# Fitting a nanobody to the sheet face of CyaY

An exposed β-sheet poses a mixed chemical problem: nonpolar and aromatic side chains lie beside hydroxyls and carboxylates, and a binder must cover them without leaving buried polar groups unpaired. Here the sheet belonged to the iron donor protein CyaY from Pseudomonadota, and the binder was a nanobody. All structures and effects on binding were computed predictions, not measurements.

Target sequence: MIESDFLQLTEKTFEEAEAFADANYPNSDSYREGNVLTIELEDGPSVVINRQEAMQEMWLAAPSGGFHFKHDADGSLRCTRDGVLFETYLQRALEGR

Starting nanobody: QVQLQESGGGLVQPGGSLRLSCTASESNVLFLTMGWYRQISGKERELVARIRVPRGRLDYSDSVKGRFTITRDNTKNTVYLQMNSLKRGDTAVYYCNAAVVDSSIYRDIWGQGTQVTVSS

Computed backbone of the complex, before any changes:
């Protein structure tokens, strides 16, 4: 993937993750610094989304585990181990799953 | 390899004060929280006070609100717990805790614990 396309797609992913947290967890606090987005839940653990530019991956860290994501041919961001969408893993992490 | 170094426990009379400190070793990890848990004999470990490091939100258990104050010195990776108006029910082993992310790995790091005993 061209680097500029990766950065553009992942910037949208950051924005969508923030919007999802704001809409569904209104008492959460999201904090973006460079390649790192931290979502702090009011009554739960933080979830961290980390953009790895050199590897062209998005990483998600939660108490349940660490997960790595790459874009497929259609531009969907999928887990490198099981092919599940990033959005599904984000929802699970925020639910404490 | 983050390590936590605790100090400040001891024996104190009811109504007295103690100040705990905990210093995290140098590391390239992202700190999410730093704080204190305690284990009262015969009970499960419970949250006492915590700082959510990115924005500085504070969490206190109801049992210590108004009596305990947690602060952080960002320049030294150190958190302090000022414990005032101590009661016999505050007797416990106090553990420093940090929740961190190292790459994509979420880790809970624990200190060895320090005994606080409130007795006349």
């Amino acid at each position: 993937m061209i680097e500029s396309d990766f950065l553009q797609l992942t910037e949208k992913t950051f924005e969508e993750a923030e919007a999802f947290a704001d809409a569904n967890y209104p008492n959460s606090d999201s904090y973006r610094e460079g390649n790192v987005l931290t979502i702090e839940l009011e009554d739960g653990p933080s979830v961290v989304i980390n953009r790895q530019e050199a590897m062209q991956e998005m990483w998600l860290a939660a108490p349940s585990g660490g997960f790595h994501f790459k874009h497929d041919a259609d531009g969907s961001l999928r887990c490198t181990r099981d092919g599940v969408l990033f959005e599904t893993y984000l929802q699970r992490a925020l639910e404490g799953r | 390899q983050v390590q936590l170094q605790e100090s400040g426990g001891g024996l104190v009379q009811p109504g007295g004060s103690l100040r705990l400190s905990c210093t995290a070793s140098e590391s390239n990890v992202l700190f999410l929280t730093m704080g204190w848990y305690r284990q009262i004999s015969g009970k499960e470990r419970e949250l006492v006070a915590r700082i959510r490091v990115p924005r500085g939100r504070l969490d206190y258990s109801d049992s210590v609100k108004g009596r305990f104050t947690i602060t952080r010195d960002n320049t030294k990776n150190t958190v302090y717990l000022q414990m005032n108006s101590l009661k016999r029910g505050d007797t416990a082993v106090y553990y420093c805790n940090a929740a961190v992310v190292d790459s994509s790995i979420y880790r809970d790091i624990w200190g060895q614990g320090t005994q606080v005993t409130v007795s006349s």

Numbering is sequential along each chain and follows no antibody scheme. In the starting model, the binder's CDR1 loop set Leu30 and Leu32 against target Val48. In CDR2, Arg52, Pro54 and Arg55 met a region that included target Asp29, Tyr31 and Glu40. In CDR3, Val101, Ser103, Ser104 and Tyr106 lay along the target's stretch from Trp59 to His68. Each design was made from, and compared with, the best one so far, called the baseline.

## Proline in place of Val101

When proline replaced Val101 in CDR3, the predicted complex was much weaker. Valine had rested on target Val48 and Ala61, whereas the variant could not be placed reliably. Proline restricts the backbone and lacks an amide hydrogen, so it may have distorted the loop.

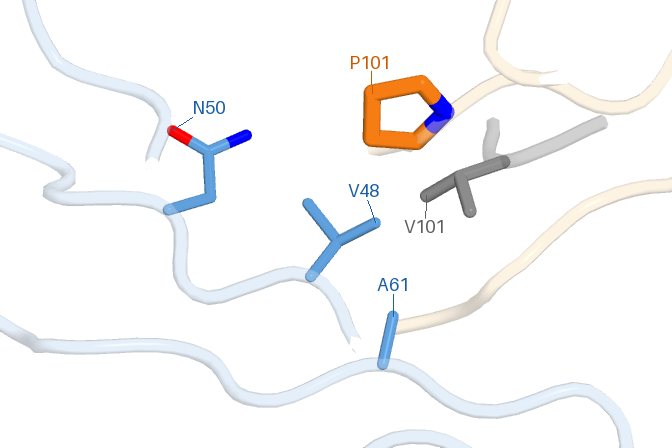
Proline (orange) in place of binder Val101 (gray), with target Val48, Asn50 and Ala61 (blue). Only one of the repeated predictions is pictured each time, with dashes for its possible hydrogen bonds; the text follows the consensus of the predictions, so the two can differ.

## Tyrosine in place of Leu30

With tyrosine in place of Leu30 in CDR1, the modelled association improved, and this design became the baseline. Leucine had reached only target Val48. Tyrosine kept that contact, extended over Val36 and Thr38, and hydrogen-bonded to Thr38. A ring with a polar tip probably suited this mixed patch, outweighing the loss of binder Arg55's packing against target Asp29.

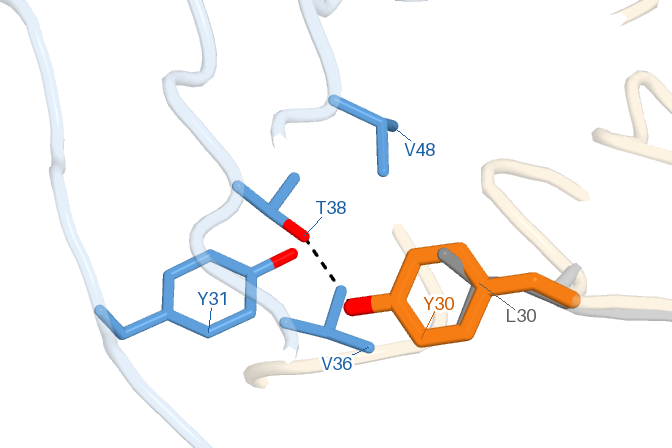
Tyrosine in place of binder Leu30, with target Tyr31, Val36, Thr38 and Val48.

## Leucine in place of Tyr106

Given leucine in place of Tyr106 in CDR3, the variant was expected to fall far short of the baseline in binding. Leucine kept tyrosine's contacts with target Ala62 and Pro63 and added Ala61. However, binder Tyr30 lost its packing against target Thr38 and Val48, and binder Arg52 lost its hydrogen bond to the target's Leu41 backbone. The ring may have helped seat the whole nanobody.

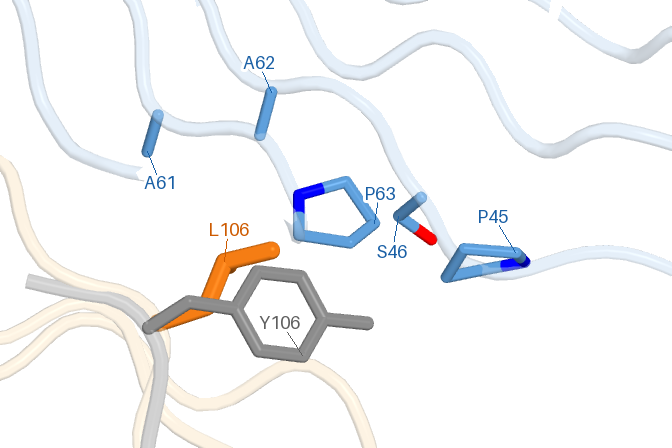
Leucine in place of binder Tyr106, with target Ala61, Ala62 and Pro63.

## Tyrosine in place of Phe31

When tyrosine replaced Phe31 in CDR1, the computed complex was tighter, and the substitution was carried forward. Neither residue made a consistent contact with the target, so the contacts did not explain why an added hydroxyl helped.

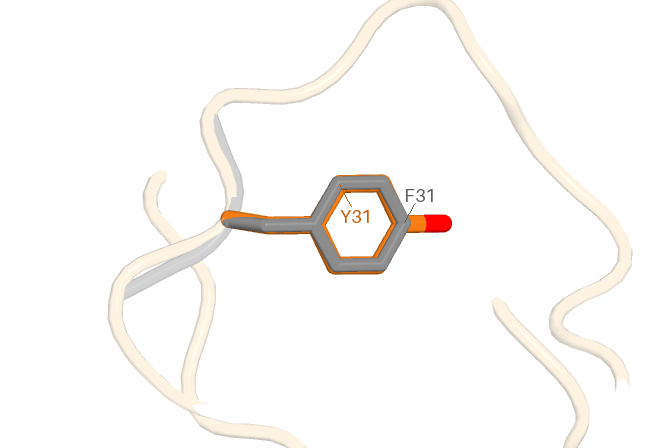
Tyrosine in place of binder Phe31, with no target residue near enough to be drawn.

## Isoleucine in place of Ser104

With isoleucine in place of Ser104 in CDR3, the predicted association improved. Serine had touched target Trp59 and hydrogen-bonded to His68. Isoleucine gave up that bond but lay against Trp59, Gly66, Phe67 and His68, suggesting that covering this largely aromatic patch was worth more. The baseline now carried Tyr30, Tyr31 and Ile104.

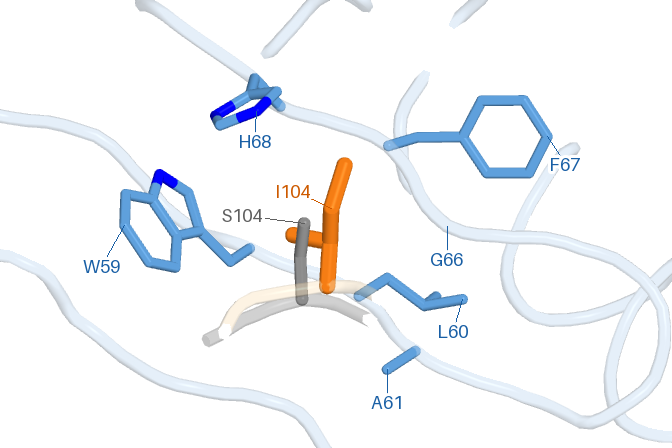
Isoleucine in place of binder Ser104, with target Trp59, Gly66, Phe67 and His68.

## Leucine in place of Ile104

Given leucine in place of Ile104, the variant was expected to bind less well than the baseline. It still met target Trp59, Gly66 and His68 but lost Phe67. The two side chains are isomers, so the position of the branch probably mattered. Isoleucine stayed.

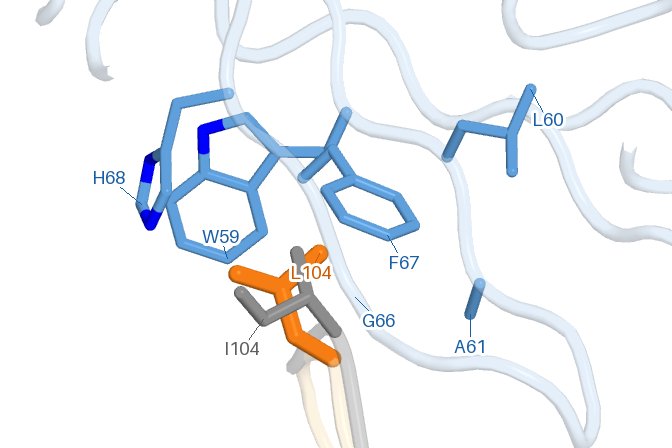
Leucine in place of binder Ile104, with target Trp59, Gly66, Phe67 and His68.

## Alanine in place of Tyr30

When alanine replaced Tyr30, the modelled complex was far weaker. A methyl group maintained none of the ring's contacts with target Val36, Thr38 and Val48. The effect also seemed to spread to CDR3, where binder Val101 parted from target Val48 and binder Ile104 from target Phe67.

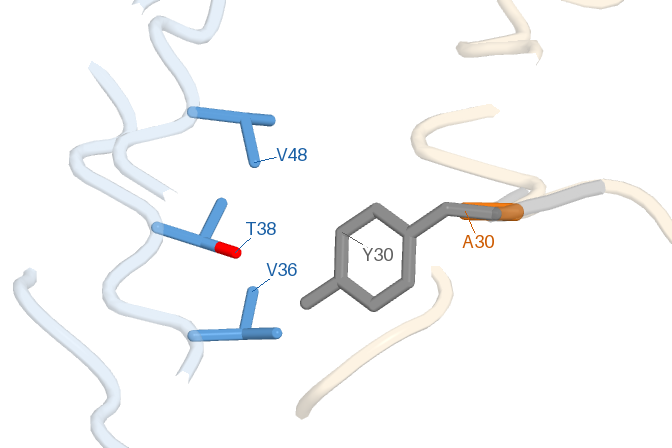
Alanine in place of binder Tyr30, with target Val36, Thr38 and Val48.

## Arginine in place of Tyr30

With arginine in place of Tyr30, the computed association deteriorated sharply. Arginine formed a salt bridge with target Glu33 and still touched Val36, but it left Thr38 and Val48, while binder Ile104 lost target Phe67. The new charge pair apparently could not repay the loss of the ring's fit against the sheet.

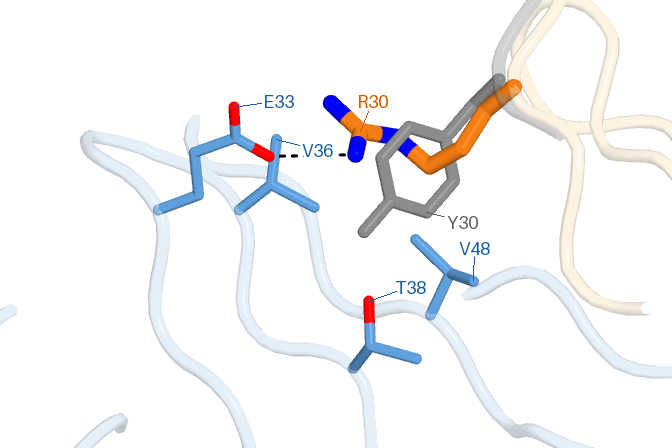
Arginine in place of binder Tyr30, with target Glu33, Val36, Thr38 and Val48.

## Methionine in place of Tyr30

Given methionine in place of Tyr30, binding was expected to fall short of the baseline. This flexible, nonpolar side chain preserved the contacts with target Val36 and Val48 but neither packed against Thr38 nor hydrogen-bonded to it. Covering the valines thus seemed to supply only part of tyrosine's contribution.

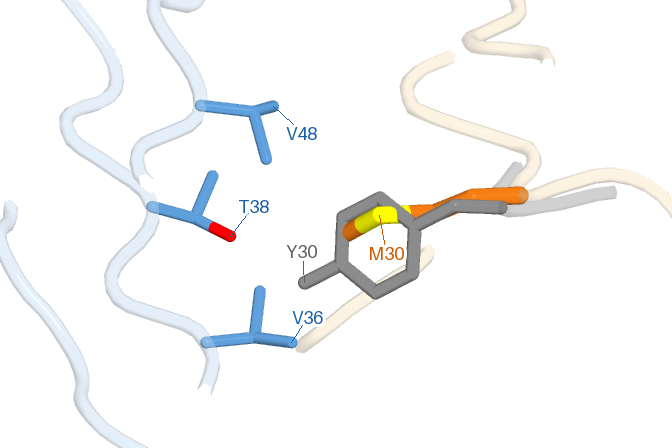
Methionine in place of binder Tyr30, with target Val36, Thr38 and Val48.

## Leucine in place of Pro54

When leucine replaced Pro54 in CDR2, the predicted complex was weaker. Leucine retained proline's contact with target Tyr31 and added Thr38, so the contacts alone did not account for the decline. Proline, which was kept, may have helped by stiffening the loop.

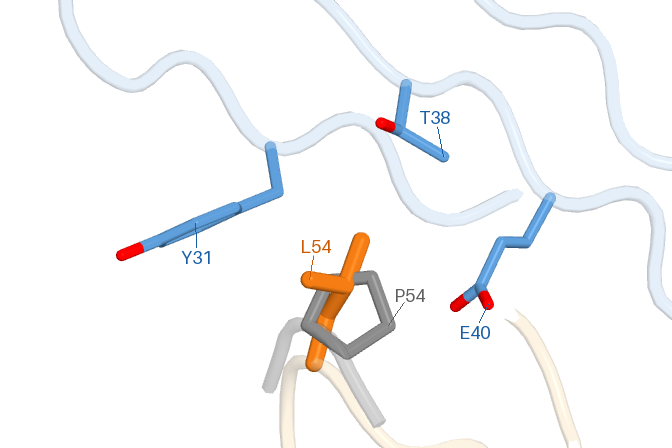
Leucine in place of binder Pro54, with target Tyr31, Thr38 and Glu40.

## Proline in place of Arg52

With proline in place of Arg52 in CDR2, the modelled association deteriorated greatly. Arginine had lain against target Glu40 and hydrogen-bonded to the backbone of Leu41, but no dependable arrangement emerged for the variant. Proline has neither arginine's reach nor its hydrogen-bond donors, and it may also have strained the binder's backbone.

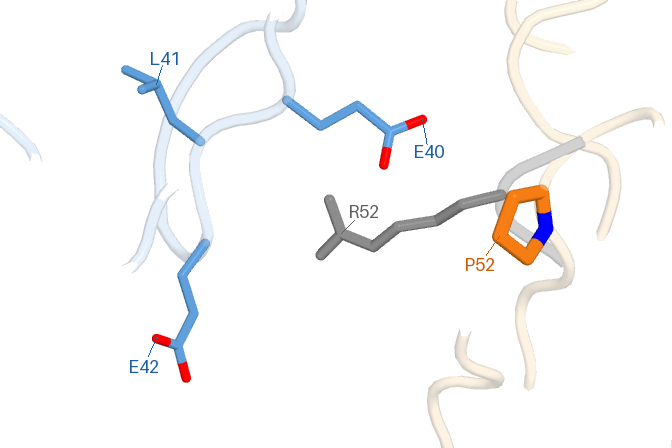
Proline in place of binder Arg52, laid onto the earlier design's pose, with target Glu40, Leu41 and Glu42.

## Serine in place of Tyr30

Given serine in place of Tyr30, the variant was expected to bind far less well than the baseline. Serine only grazed target Val36, and both the Val48 contact and the hydrogen bond to Thr38 disappeared. A hydroxyl seemed of little use without the ring that carried it out to the sheet.

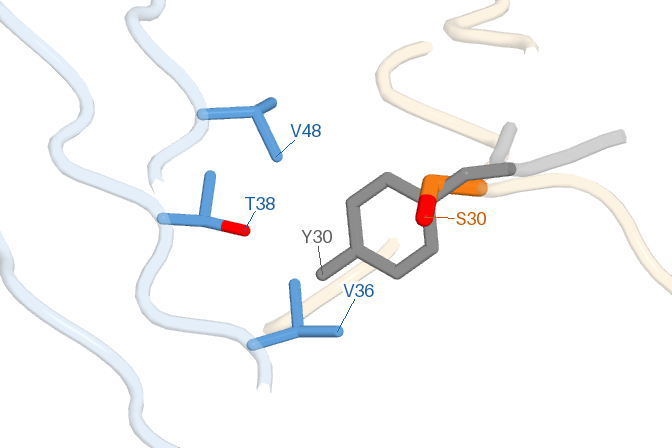
Serine in place of binder Tyr30, with target Val36, Thr38 and Val48.

## Histidine in place of Leu32

When histidine replaced Leu32 in CDR1, the computed complex was much weaker. Leucine had sat against target Ser46 and Val48, while the variant's placement was too uncertain to assign contacts. A flat, polar ring was plausibly a poor match for a space that an aliphatic side chain had filled.

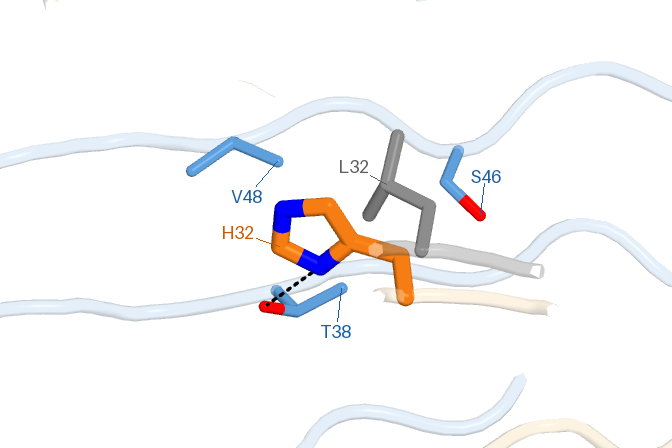
Histidine in place of binder Leu32, with target Thr38, Ser46 and Val48.

## Glutamine in place of Leu32

With glutamine in place of Leu32, the predicted association worsened steeply. Glutamine still met target Ser46 and Val48 and even hydrogen-bonded to Ser46. Nearby, however, binder Tyr30 left target Val48 and switched its hydrogen bond from Thr38 to Asn50. Together with the histidine result, this suggested that polarity at position 32 unsettled the packing around the target valine.

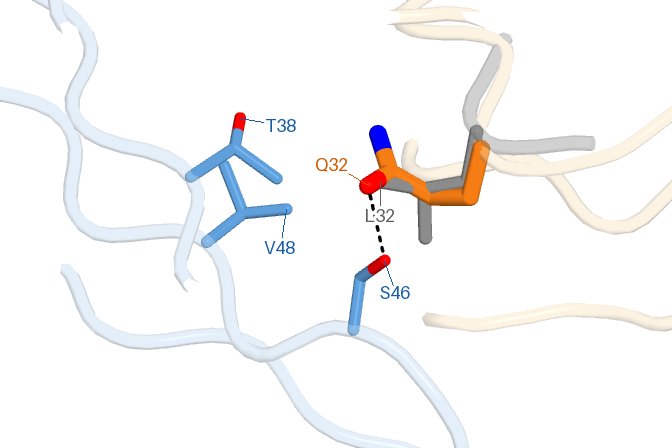
Glutamine in place of binder Leu32, with target Thr38, Ser46 and Val48.

## Asparagine in place of Arg52

Given asparagine in place of Arg52, the variant was expected to trail the baseline in binding. The shorter, neutral side chain only brushed target Glu40 and lost the hydrogen bond to the Leu41 backbone. Binder Arg57 gained a salt bridge with target Glu40, but this apparently did not make up for the reach of Arg52.

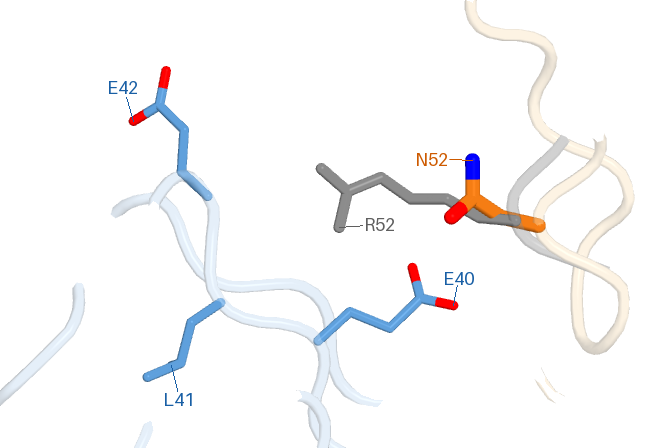
Asparagine in place of binder Arg52, with target Glu40, Leu41 and Glu42.

## Serine in place of Val101

When serine replaced Val101, the modelled complex was far weaker. Valine had covered target Val48 and Ala61, and without it the nanobody found no convincing position. Serine lacks proline's backbone constraint yet also fared badly, which pointed to a need for valine's branched, nonpolar shape.

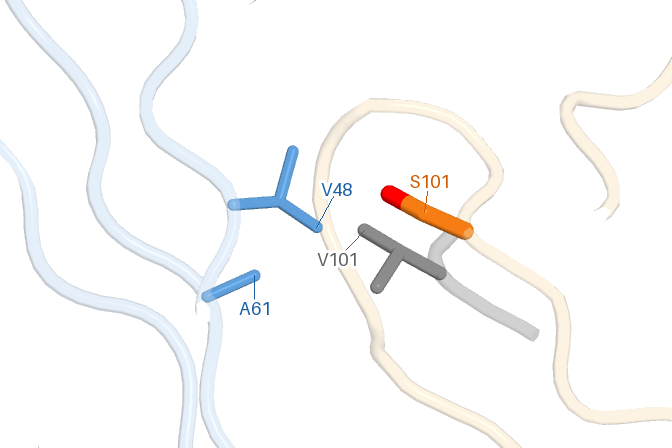
Serine in place of binder Val101, with target Val48 and Ala61.

## Lysine in place of Tyr106

With lysine in place of Tyr106, the computed association deteriorated severely. Tyrosine had leaned on target Ala62 and Pro63, whereas the variant's binding geometry remained uncertain. Aromatic rings often stack well on proline, and the results for both lysine and leucine were consistent with a preference for a ring here.

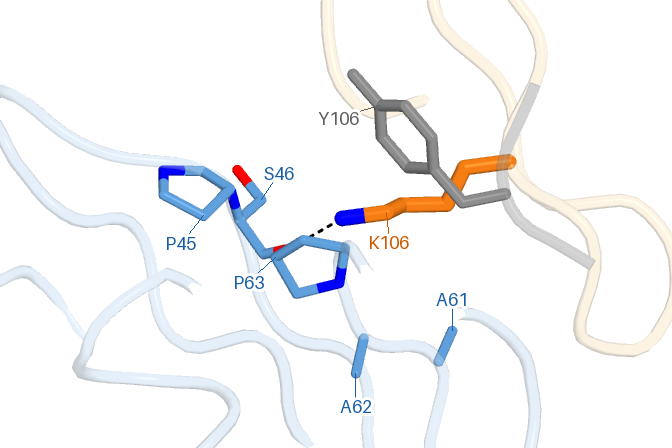
Lysine in place of binder Tyr106, with target Ala61, Ala62 and Pro63.

## Asparagine in place of Tyr30

Given asparagine in place of Tyr30, binding was expected to fall below the baseline. Asparagine made only glancing contact with target Val36, Val48 and Asn50, and no hydrogen bond to Thr38. Binder Pro54 gained contact with target Thr38, while binder Leu32 lost target Ser46. The small amide probably covered too little of the sheet, and tyrosine stayed.

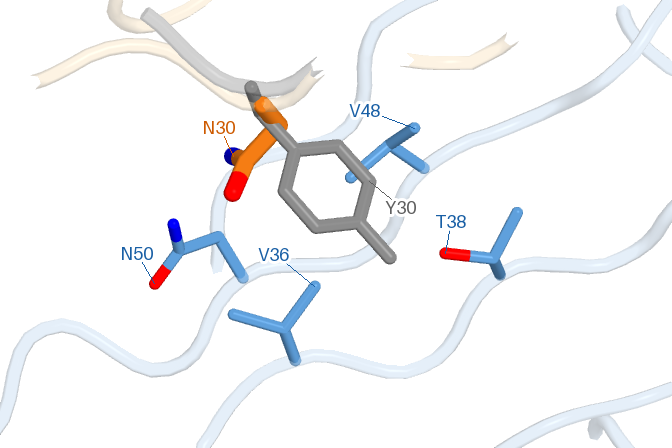
Asparagine in place of binder Tyr30, with target Val36, Thr38, Val48 and Asn50.

## The resulting nanobody

The best design carried tyrosine in place of Leu30, tyrosine in place of Phe31 and isoleucine in place of Ser104. It was predicted to bind far better than the starting nanobody, although confidence in its modelled interface was only moderate.

Final sequence: QVQLQESGGGLVQPGGSLRLSCTASESNVYYLTMGWYRQISGKERELVARIRVPRGRLDYSDSVKGRFTITRDNTKNTVYLQMNSLKRGDTAVYYCNAAVVDSIIYRDIWGQGTQVTVSS

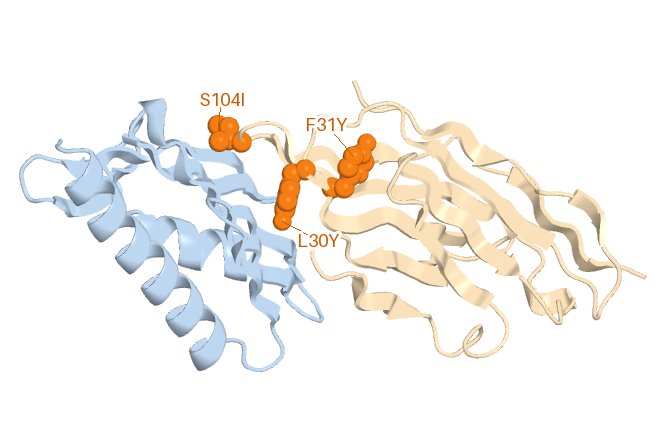
The whole final complex, with the target in pale blue, the binder in pale orange and the side chains that differ from the start as orange spheres.

## What CyaY wanted from a binder

The predictions favored close packing around target Val48, supplied by binder Tyr30, Leu32 and Val101. Position 30 did best with a ring that also hydrogen-bonded to target Thr38, and positions 32 and 101 with branched, nonpolar side chains. In CDR3, they also favored isoleucine at 104 against target Trp59 and Gly66 to His68, and an aromatic ring at 106 against target Ala62 and Pro63. In CDR2, they favored a long arginine at 52 that reached the target's backbone, and proline at 54. Binder Arg55 formed a salt bridge with target Asp29 but was never varied, and tyrosine at binder position 31 helped for no evident reason.

The predictions disfavored small side chains at 30, polar ones at 32 and 101, proline at 52 or 101, and loss of the ring at 106. They also argued against accepting a new salt bridge or hydrogen bond at the cost of established packing on the sheet.